Tuning an antibody against a Lactobacillaceae transglycosylase

The target is a Lactobacillaceae transglycosylase, or possibly one domain of it: MTSHAATLSVAQQIKNINAPLSAKNKAAKFWIAMHESGGSYTARNGNCYGRYQLLITYLHGNYSAVNQEKVANEYVKGRYGSWIKAKKFWQIHHWY

The starting binder is an antibody Fv: VH: QVQLQESGPGLVKPSETLSLTCAVSGYSLNSKFKVGWIRQPPGKGLEWIGSINILGLANYNPSLKSRVTISVDTSKNQFSLKLSSVTAADTAVYYCAGIRKDDNSFGNWGQGTLVTVSS VL: QSVLTQPPSVSAAPGQKVTISCSGSSSDLDFLGISWYQQLPGTAPKRLIYDNSKRSSGIPDRFSGSKSGTSATLGITGLQTGDEADYYCGTLDIDTGVVFGGGTKLEIK

Modelled complex:
């Protein structure tokens, strides 16, 4: 008797990663994703990769959507404090 | 390494338009690079005028916004500053400086050019 | 209306250490990167430090930067007469664009 261990779908894992964000921060994160990549997890622009167009080295070789979501949250918290502030910065300076 | 050089008239009459050009060399311009214009009245501090990227998206110091236009000619790697309706208060050394996305700061500066507003 | 406040001047003897402060008026400065610029007499500014503590290429390690909350500090050790200059802090702000401090004159006595 063996059962496959239940695994969370990619969508559920991303939901869990973003669950601590307020509704306004989730909206700001989505806004940045659309303006950086159109939402694509595989977008490339020079050394920037994925949905949030992070430097590819920040992903440490893990290009999965799940890791992109985690690393983007860490980048924004460390650099801007919140996604709302990252969006304001983007609107003034046209990048984040 | 990026090099920037300002050029333009050193003397401008009151009420006229100050017009400067910044030539960028040693670097192929891309979307991760902007040019900012900064001025410094003699003996005073630095004042940011505005910045622009290669797509022509600009932002301006609110105190100058009504009089300032910054533009780019990507075919020539040149950026331009126009400041209208100048007065003696606009006498300053004018700098252009490069901003990189990774640094979010002015990593490379031109030598600056003095513009005097005088009859 | 973000403001970066610097002391107008500091002084020290050759070989000593100084710090130059840059105090921000906005809590957004908790997270925004601070840069530091040296302007030698009659020359253009040169970036020393960006992103609070990262040295520009070619800047010796006797120049250091740090930030705590909304206050940033430039440290200079082993002072040389050639360090006599004006020093500016700056940031890309989220409200108005780019902000510079008023500048600090370093005198070597």
């Amino acid at each position: 008797m063996t059962s496959h261990a239940a695994t969370l779908s990619v969508a559920q894992q991303i939901k869990n990663i973003n669950a601590p964000l307020s509704a306004k921060n989730k909206a700001a994160k989505f806004w940045i994703a659309m303006h950086e990549s159109g939402g694509s997890y595989t977008a490339r622009n020079g050394n920037c990769y994925g949905r949030y167009q992070l430097l590819i080295t920040y992903l440490h070789g893990n290009y999965s959507a799940v890791n992109q979501e985690k690393v983007a949250n860490e980048y924004v918290k460390g650099r801007y404090g919140s996604w709302i502030k990252a969006k304001k910065f983007w609107q003034i300076h046209h990048w984040y | 390494q990026v090099q920037l050089q300002e050029s333009g008239p050193g003397l401008v009459k009151p009420s006229e338009t100050l017009s400067l050009t910044c030539a960028v060399s040693g670097y192929s311009l891309n979307s991760k690079f902007k040019v900012g214009w900064i001025r410094q009245p003699p003996g005073k501090g630095l004042e940011w005028i505005g910045s622009i990227n290669i797509l022509g998206l600009a932002n301006y110091n609110p105190s100058l916004k009504s009089r300032v236009t910054i533009s780019v000619d990507t075919s020539k790697n040149q950026f331009s500053l126009k400041l209208s309706s100048v007065t003696a208060a606009d006498t300053a050394v004018y700098y252009c400086a490069g901003i990189r996305k990774d640094d979010n700061s002015f990593g490379n500066w031109g030598q600056g050019t003095l513009v005097t507003v005088s009859s | 209306q973000s403001v970066l406040t610097q002391p107008p001047s500091v002084s020290a003897a050759p070989g000593q250490k100084v710090t130059i402060s840059c105090s921000g008026s906005s809590s957004d400065l908790d997270f925004l990167g601070i840069s530091w610029y040296q302007q030698l007499p009659g020359t253009a500014p040169k970036r020393l430090i960006y992103d609070n503590s990262k040295r520009s290429s070619g800047i010796p390690d006797r120049f250091s930067g740090s930030k705590s909350g909304t206050s940033a500090t430039l440290g200079i050790t082993g002072l040389q007469t050639g360090d006599e200059a004006d020093y500016y802090c700056g940031t890309l702000d989220i409200d108005t664009g780019v902000v510079f401090g008023g500048g600090t004159k370093l005198e070597i006595k």

The site combines helical residues, including Arg79, Tyr80, Phe89, Ile92 and His93, with loops bearing Cys48, Leu55, His94, Trp95 and Tyr96. Antibody residues are marked HC (heavy chain) or LC (light chain), and unmarked residues are the target's. Numbering is sequential along each chain and follows no antibody scheme.

Nothing here is measured in a lab: all structures and outcomes are computed. Each step mutates the reference, the best design so far, and is compared with it.

1. What does HC Phe33Tyr + LC Leu92Asp do? HC Phe33, in CDR-H1, only grazes Trp95, while LC Leu92, in CDR-L3, rests against Phe89 and His93. Predicted binding is greatly reduced, and the start remains the reference. The complex is too uncertain for new contacts to be read. Burying a carboxylate against Phe89 is a plausible cost, but the two mutations cannot be separated.

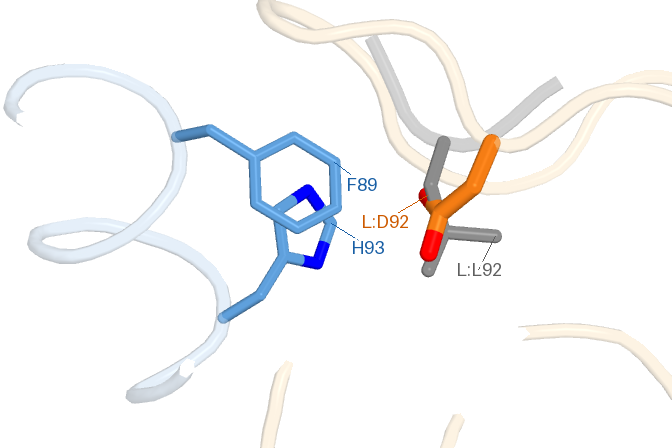
LC Leu92Asp with Phe89 and His93, with the old side chain in gray, the new in orange and target residues in blue. Throughout, dashed lines are the polar contacts of just the one model drawn; a bond that most other predictions lack is treated as absent in the text.

2. How does HC Asn104Asp fare? This CDR-H3 asparagine touches Phe89 and hydrogen-bonds to Trp95. Predicted binding is weaker, so the mutation is dropped. Aspartate keeps both contacts and adds a salt bridge to Arg79. Stripping water from a short, charged side chain among aromatic rings may cost more than the bridge repays.

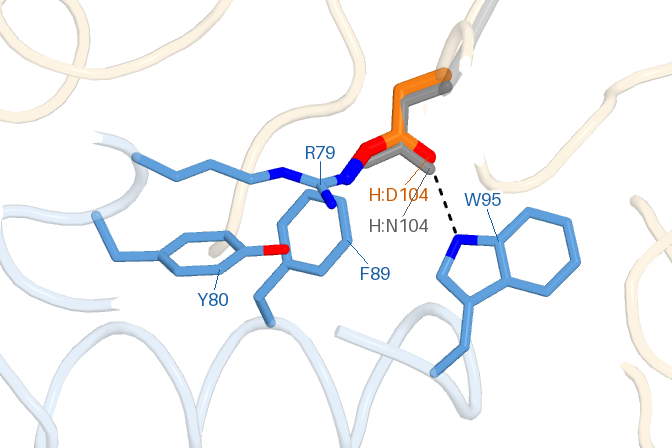
HC Asn104Asp with Arg79, Tyr80, Phe89 and Trp95.

3. HC Lys101, also in CDR-H3, lies against Trp95, so what follows from HC Lys101Ile? The variant scores below the reference and is discarded. Isoleucine meets Leu55, Trp95 and Tyr96, and its backbone hydrogen-bonds to Arg79. Elsewhere, HC Lys32 pairs with Glu36 and contacts shift around LC Phe31 and LC Ile94. The contacts do not explain the decline, though lysine's charge or flexibility may matter.

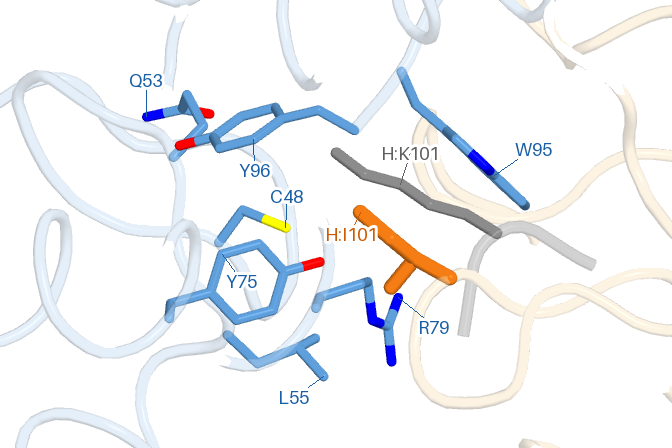
HC Lys101Ile with Cys48, Gln53, Leu55, Tyr75, Arg79, Trp95 and Tyr96.

4. What happens when LC Phe31Asn replaces the CDR-L1 ring that covers Tyr80 and Gly81? Predicted binding is unchanged, and the reference stays. Asparagine reaches the same residues, although LC Ile94 loses touch with Lys88. This patch apparently does not require an aromatic partner.

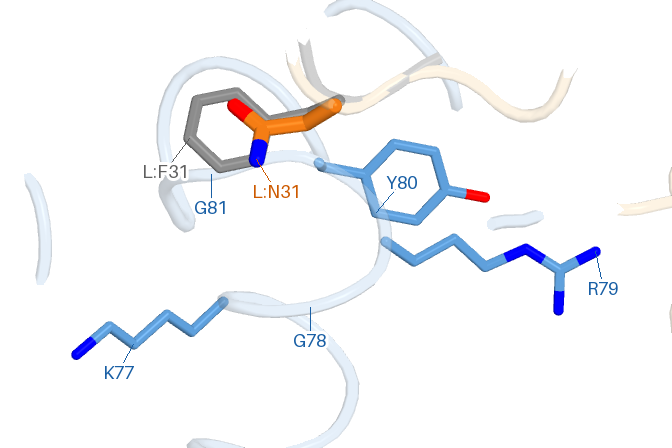
LC Phe31Asn with the stretch from Lys77 to Gly81.

5. Does HC Phe33Ser matter, where the phenylalanine just brushes Trp95? The variant scores level with the reference and is not kept. Serine makes the same faint contact, so the ring seems to add little to the interface. This hints that LC Leu92Asp drives the loss in step 1, though tyrosine at HC 33 is never tested alone.

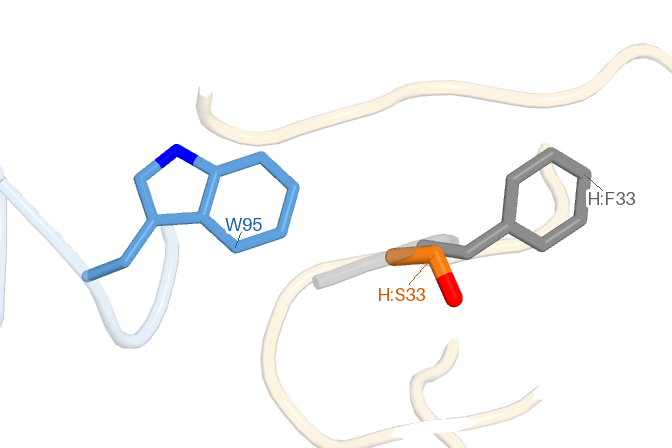
HC Phe33Ser beside Trp95.

6. And HC Ser31Arg, at a CDR-H1 position in glancing contact with Asn45 and Trp95? Predicted binding stays about the same, as does the reference. Arginine only skims Trp95 and forms no salt bridge. A long, charged side chain probably offers little without a partner.

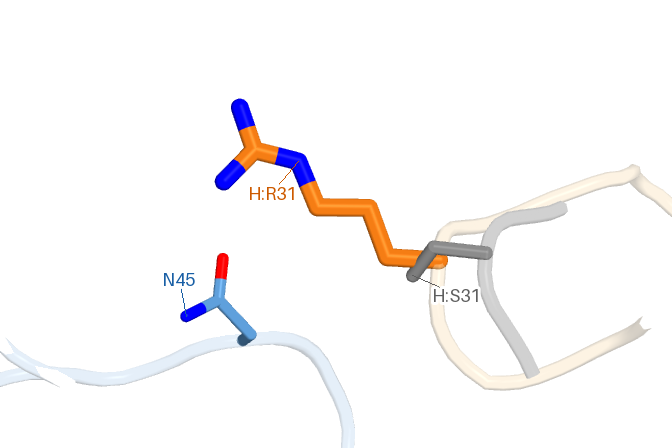
HC Ser31Arg near Asn45.

7. What comes of HC Asp102Glu + HC Asp103Thr in CDR-H3? Both aspartates lie at the fringe of Arg79, and HC Asp102 also grazes Leu55. Predicted binding is improved, and this becomes the reference. HC Glu102 settles against Leu55, while HC Thr103 has no lasting contact. The LC Gly97 backbone gains a hydrogen bond to His93, and LC Asp95 loses its salt bridge to Lys88. Glutamate's extra methylene may help it reach Leu55, or the loop may benefit from shedding a negative charge; neither mutation can be credited alone.

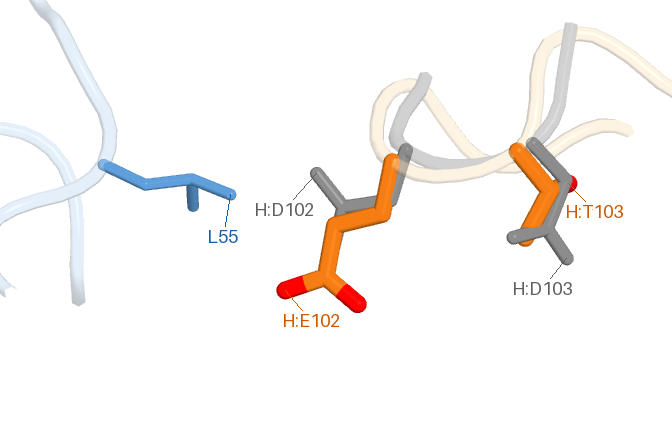
HC Asp102Glu + HC Asp103Thr with Leu55.

8. Where does LC Leu92Phe + LC Asp93Gln lead? The leucine sits against Phe89 and His93, and the aspartate hydrogen-bonds to His93 through its backbone. Predicted binding is unchanged, so the pair is left behind. Both new residues preserve those contacts, as expected of a hydrophobic swap and a main-chain bond. LC Ile94 trades its packing against Phe89 for a backbone hydrogen bond, and LC Leu32 leaves Tyr80 and Phe89, so gains and losses may cancel.

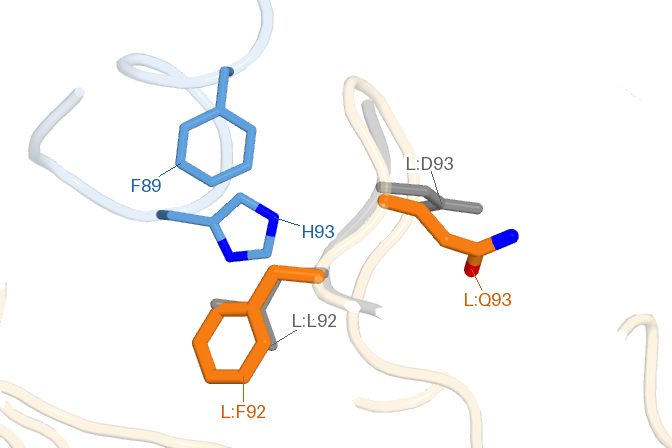
LC Leu92Phe + LC Asp93Gln with Phe89 and His93.

9. With HC Glu102 against Leu55 and HC Asn104 meeting Phe89 and Trp95, what is the effect of HC Glu102Asp + HC Asn104Asp? The pair is predicted to impair binding severely and is dropped. Yet the contacts survive, HC Asp104 bridges to Arg79, and LC Asp95 regains Lys88. Step 2 makes HC Asp104 a likely contributor. Shortening HC 102 may add to the cost, although the contacts do not show how.

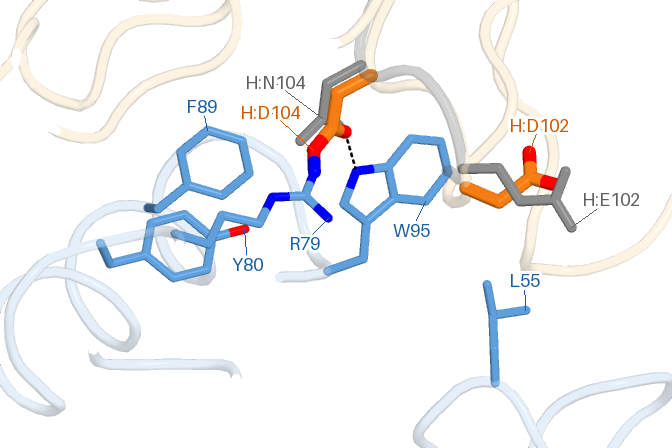
HC Glu102Asp + HC Asn104Asp with Leu55, Arg79, Tyr80, Phe89 and Trp95.

10. HC Leu57 in CDR-H2 leans on His94; does HC Leu57Phe make a difference? Predicted binding holds steady, and the leucine stays. The ring also lies against His94, while LC Asp51 gains a salt bridge to Arg79 and HC Asn59 stops packing against Ile92. Either hydrophobic side chain seems adequate here.

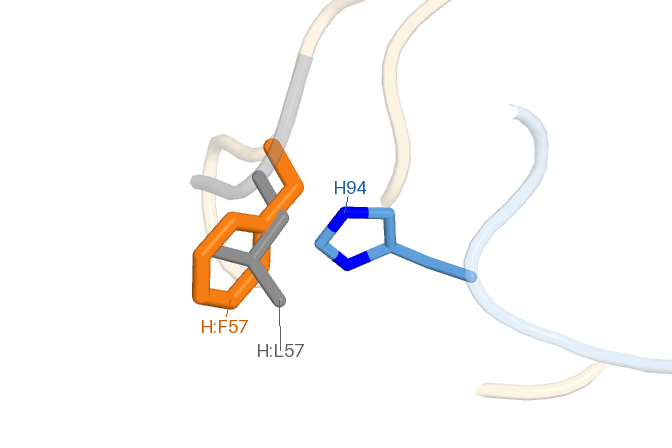
HC Leu57Phe beside His94.

11. What about HC Asn104His + LC Gly97Tyr? The asparagine contacts Phe89 and Trp95, and the CDR-L3 glycine's backbone hydrogen-bonds to His93. The variant scores far below the reference and is set aside. Histidine touches Arg79 and Phe89 and hydrogen-bonds to Tyr80 and the Tyr96 backbone, but gives up Trp95. Tyrosine keeps the His93 bond and meets Ile92, which HC Asn59 no longer nestles against. Losing the Trp95 bond or crowding the glycine's position could each be responsible.

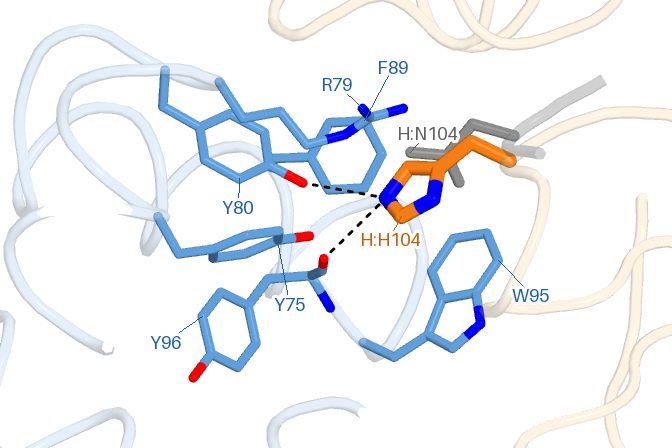
HC Asn104His with Tyr75, Arg79, Tyr80, Phe89, Trp95 and Tyr96.

12. How does the target take to HC Ile99Leu, where the CDR-H3 isoleucine presses against Trp95? Predicted binding is essentially unchanged, and the reference stands. Leucine also meets Trp95; HC Lys34 picks up packing with His93 as LC Gly97 loses its bond there. The indole appears indifferent to where the aliphatic chain branches.

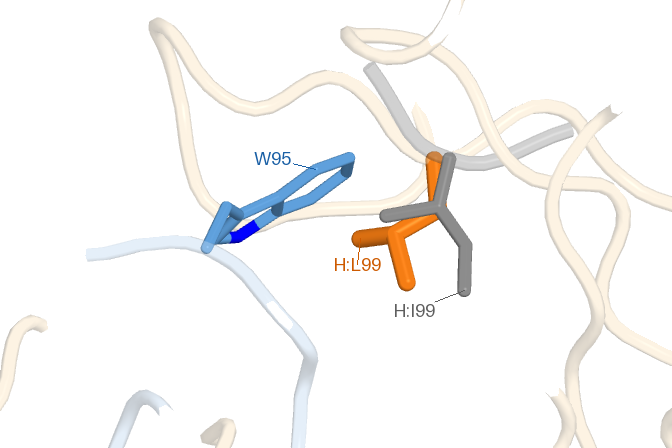
HC Ile99Leu beside Trp95.

13. What does HC Asn104Lys do in place of the amide that touches Phe89 and hydrogen-bonds to Trp95? Predicted binding is stronger, and the variant becomes the reference. Lysine extends along Arg79, Phe89, Trp95 and Tyr96 and hydrogen-bonds to Tyr75 and the Tyr96 backbone. HC Lys32 and HC Lys34 gain hydrogen bonds to Trp95 and His94, while HC Ser31 loses one to Asn45. The long hydrocarbon stem probably suits the aromatic walls. Tyr96 also ends the modelled chain, so its terminal carboxylate may favor lysine over aspartate, an advantage that could vanish if the natural protein continues.

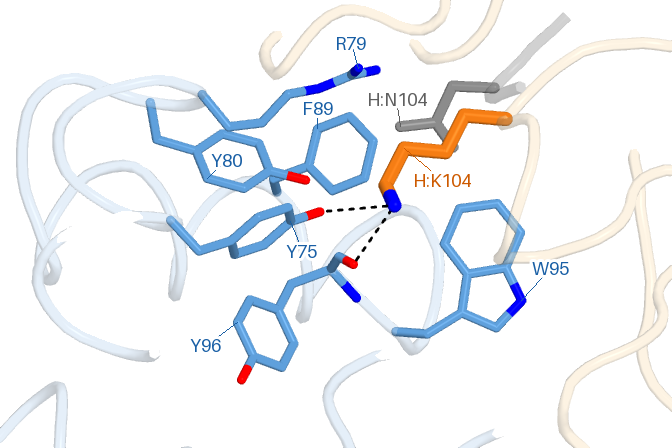
HC Asn104Lys with Tyr75, Arg79, Tyr80, Phe89, Trp95 and Tyr96.

14. Back at the ring over Tyr80 and Gly81, what does LC Phe31Val bring? The variant scores on a par with the reference and is not adopted. Valine touches Arg79 and Tyr80, and HC Lys104 now sits close to the like charge of Arg79. Together with step 4, this suggests that LC 31 is permissive about size and polarity.

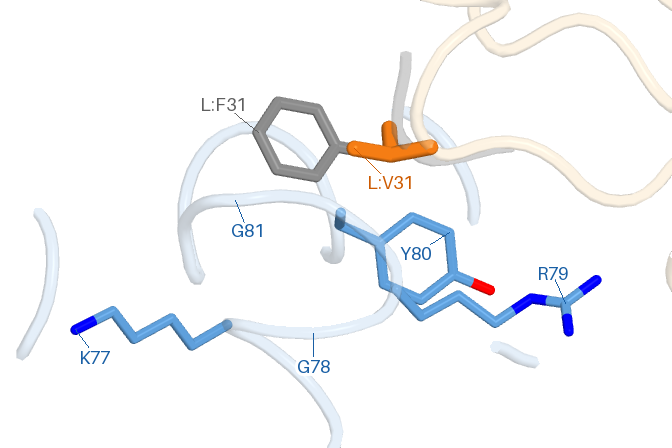
LC Phe31Val with the stretch from Lys77 to Gly81.

15. How does CDR-L3 respond to LC Asp95Pro + LC Gly97Asn? In the reference, both residues lightly brush Ile92, and the glycine also brushes His93. Predicted binding is much weaker, and the pair is dropped. Asparagine lies against Ile92 and His93, while proline makes no stable contact. HC Lys34 loses its hydrogen bond to His94, and HC Asn59 its bond to the Ile92 backbone. Adding proline or removing glycine could reshape the loop and disturb these heavy-chain contacts.

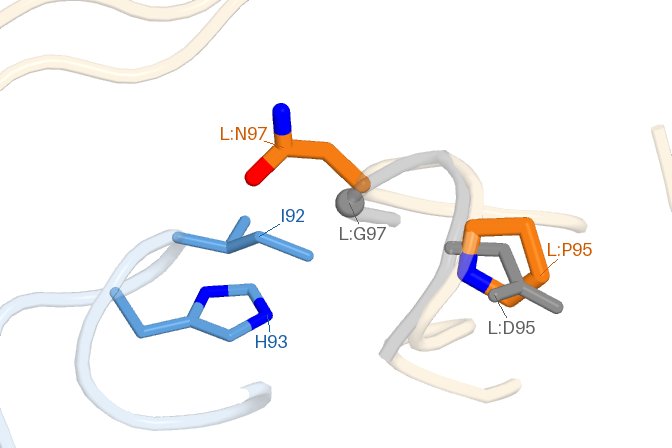
LC Asp95Pro + LC Gly97Asn with Ile92 and His93.

16. What is the result of HC Lys104Asp, where lysine runs past Arg79, Phe89, Trp95 and Tyr96 and hydrogen-bonds to Tyr75 and the Tyr96 backbone? Predicted binding is sharply reduced, so lysine stays. Aspartate again bridges to Arg79 and contacts Phe89 and Trp95, but reaches neither Tyr75 nor Tyr96. HC Lys32 and HC Lys34 lose the hydrogen bonds gained in step 13. A short acid seems a poor match for this pocket, even with a salt bridge.

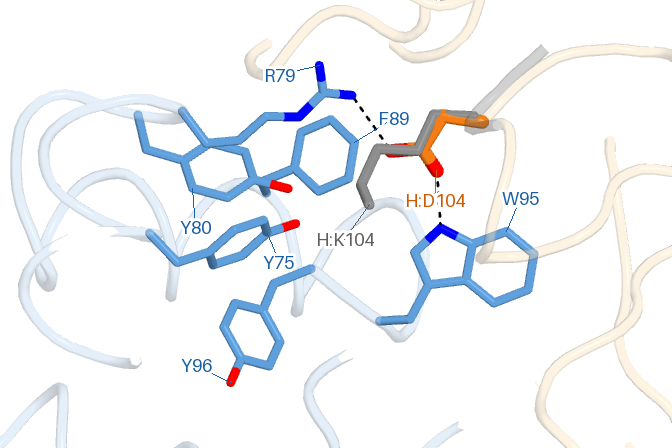
HC Lys104Asp with Tyr75, Arg79, Tyr80, Phe89, Trp95 and Tyr96.

The best design comes from step 13 and carries HC Asp102Glu + HC Asp103Thr + HC Asn104Lys: VH: QVQLQESGPGLVKPSETLSLTCAVSGYSLNSKFKVGWIRQPPGKGLEWIGSINILGLANYNPSLKSRVTISVDTSKNQFSLKLSSVTAADTAVYYCAGIRKETKSFGNWGQGTLVTVSS VL: QSVLTQPPSVSAAPGQKVTISCSGSSSDLDFLGISWYQQLPGTAPKRLIYDNSKRSSGIPDRFSGSKSGTSATLGITGLQTGDEADYYCGTLDIDTGVVFGGGTKLEIK

Its predicted binding is far stronger than that of the start, although the modelled interface is only moderately certain.

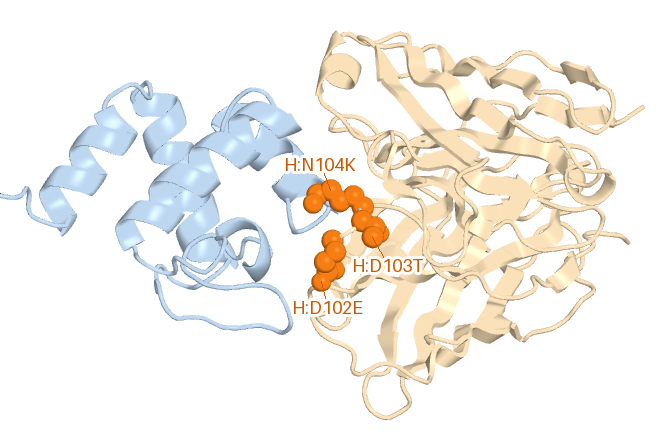
The final complex, with the target pale blue, the binder pale orange and side chains that differ from the start as orange spheres.

What does this target want from a binder? The predictions favor surrounding its aromatic end, from Phe89 to Tyr96, with hydrocarbon and well-placed hydrogen bonds. HC 104 is best served by lysine, which reaches Tyr75 and Tyr96. HC 101 does better with lysine than isoleucine; in the final model it lies against Trp95 and, like HC Lys32, pairs with Glu36. HC Glu102, touching Leu55, is favored together with HC Thr103. HC Lys34 and HC Asn59 hold the backbone of His93 and Ile92, and LC Asp28 and LC Asp51 pair with Lys85 and Arg79, though none of these is varied.

The predictions also support hydrophobic side chains at HC 99 against Trp95, HC 57 against His94 and LC 92 against Phe89, while HC 31, HC 33 and LC 31 leave some freedom. They argue most clearly against aspartate at HC 104. Aspartate at LC 92, proline at LC 95 and replacements for LC Gly97 deserve caution, though each is seen only alongside another mutation. Extra contacts or a new salt bridge are not enough on their own to improve predicted binding.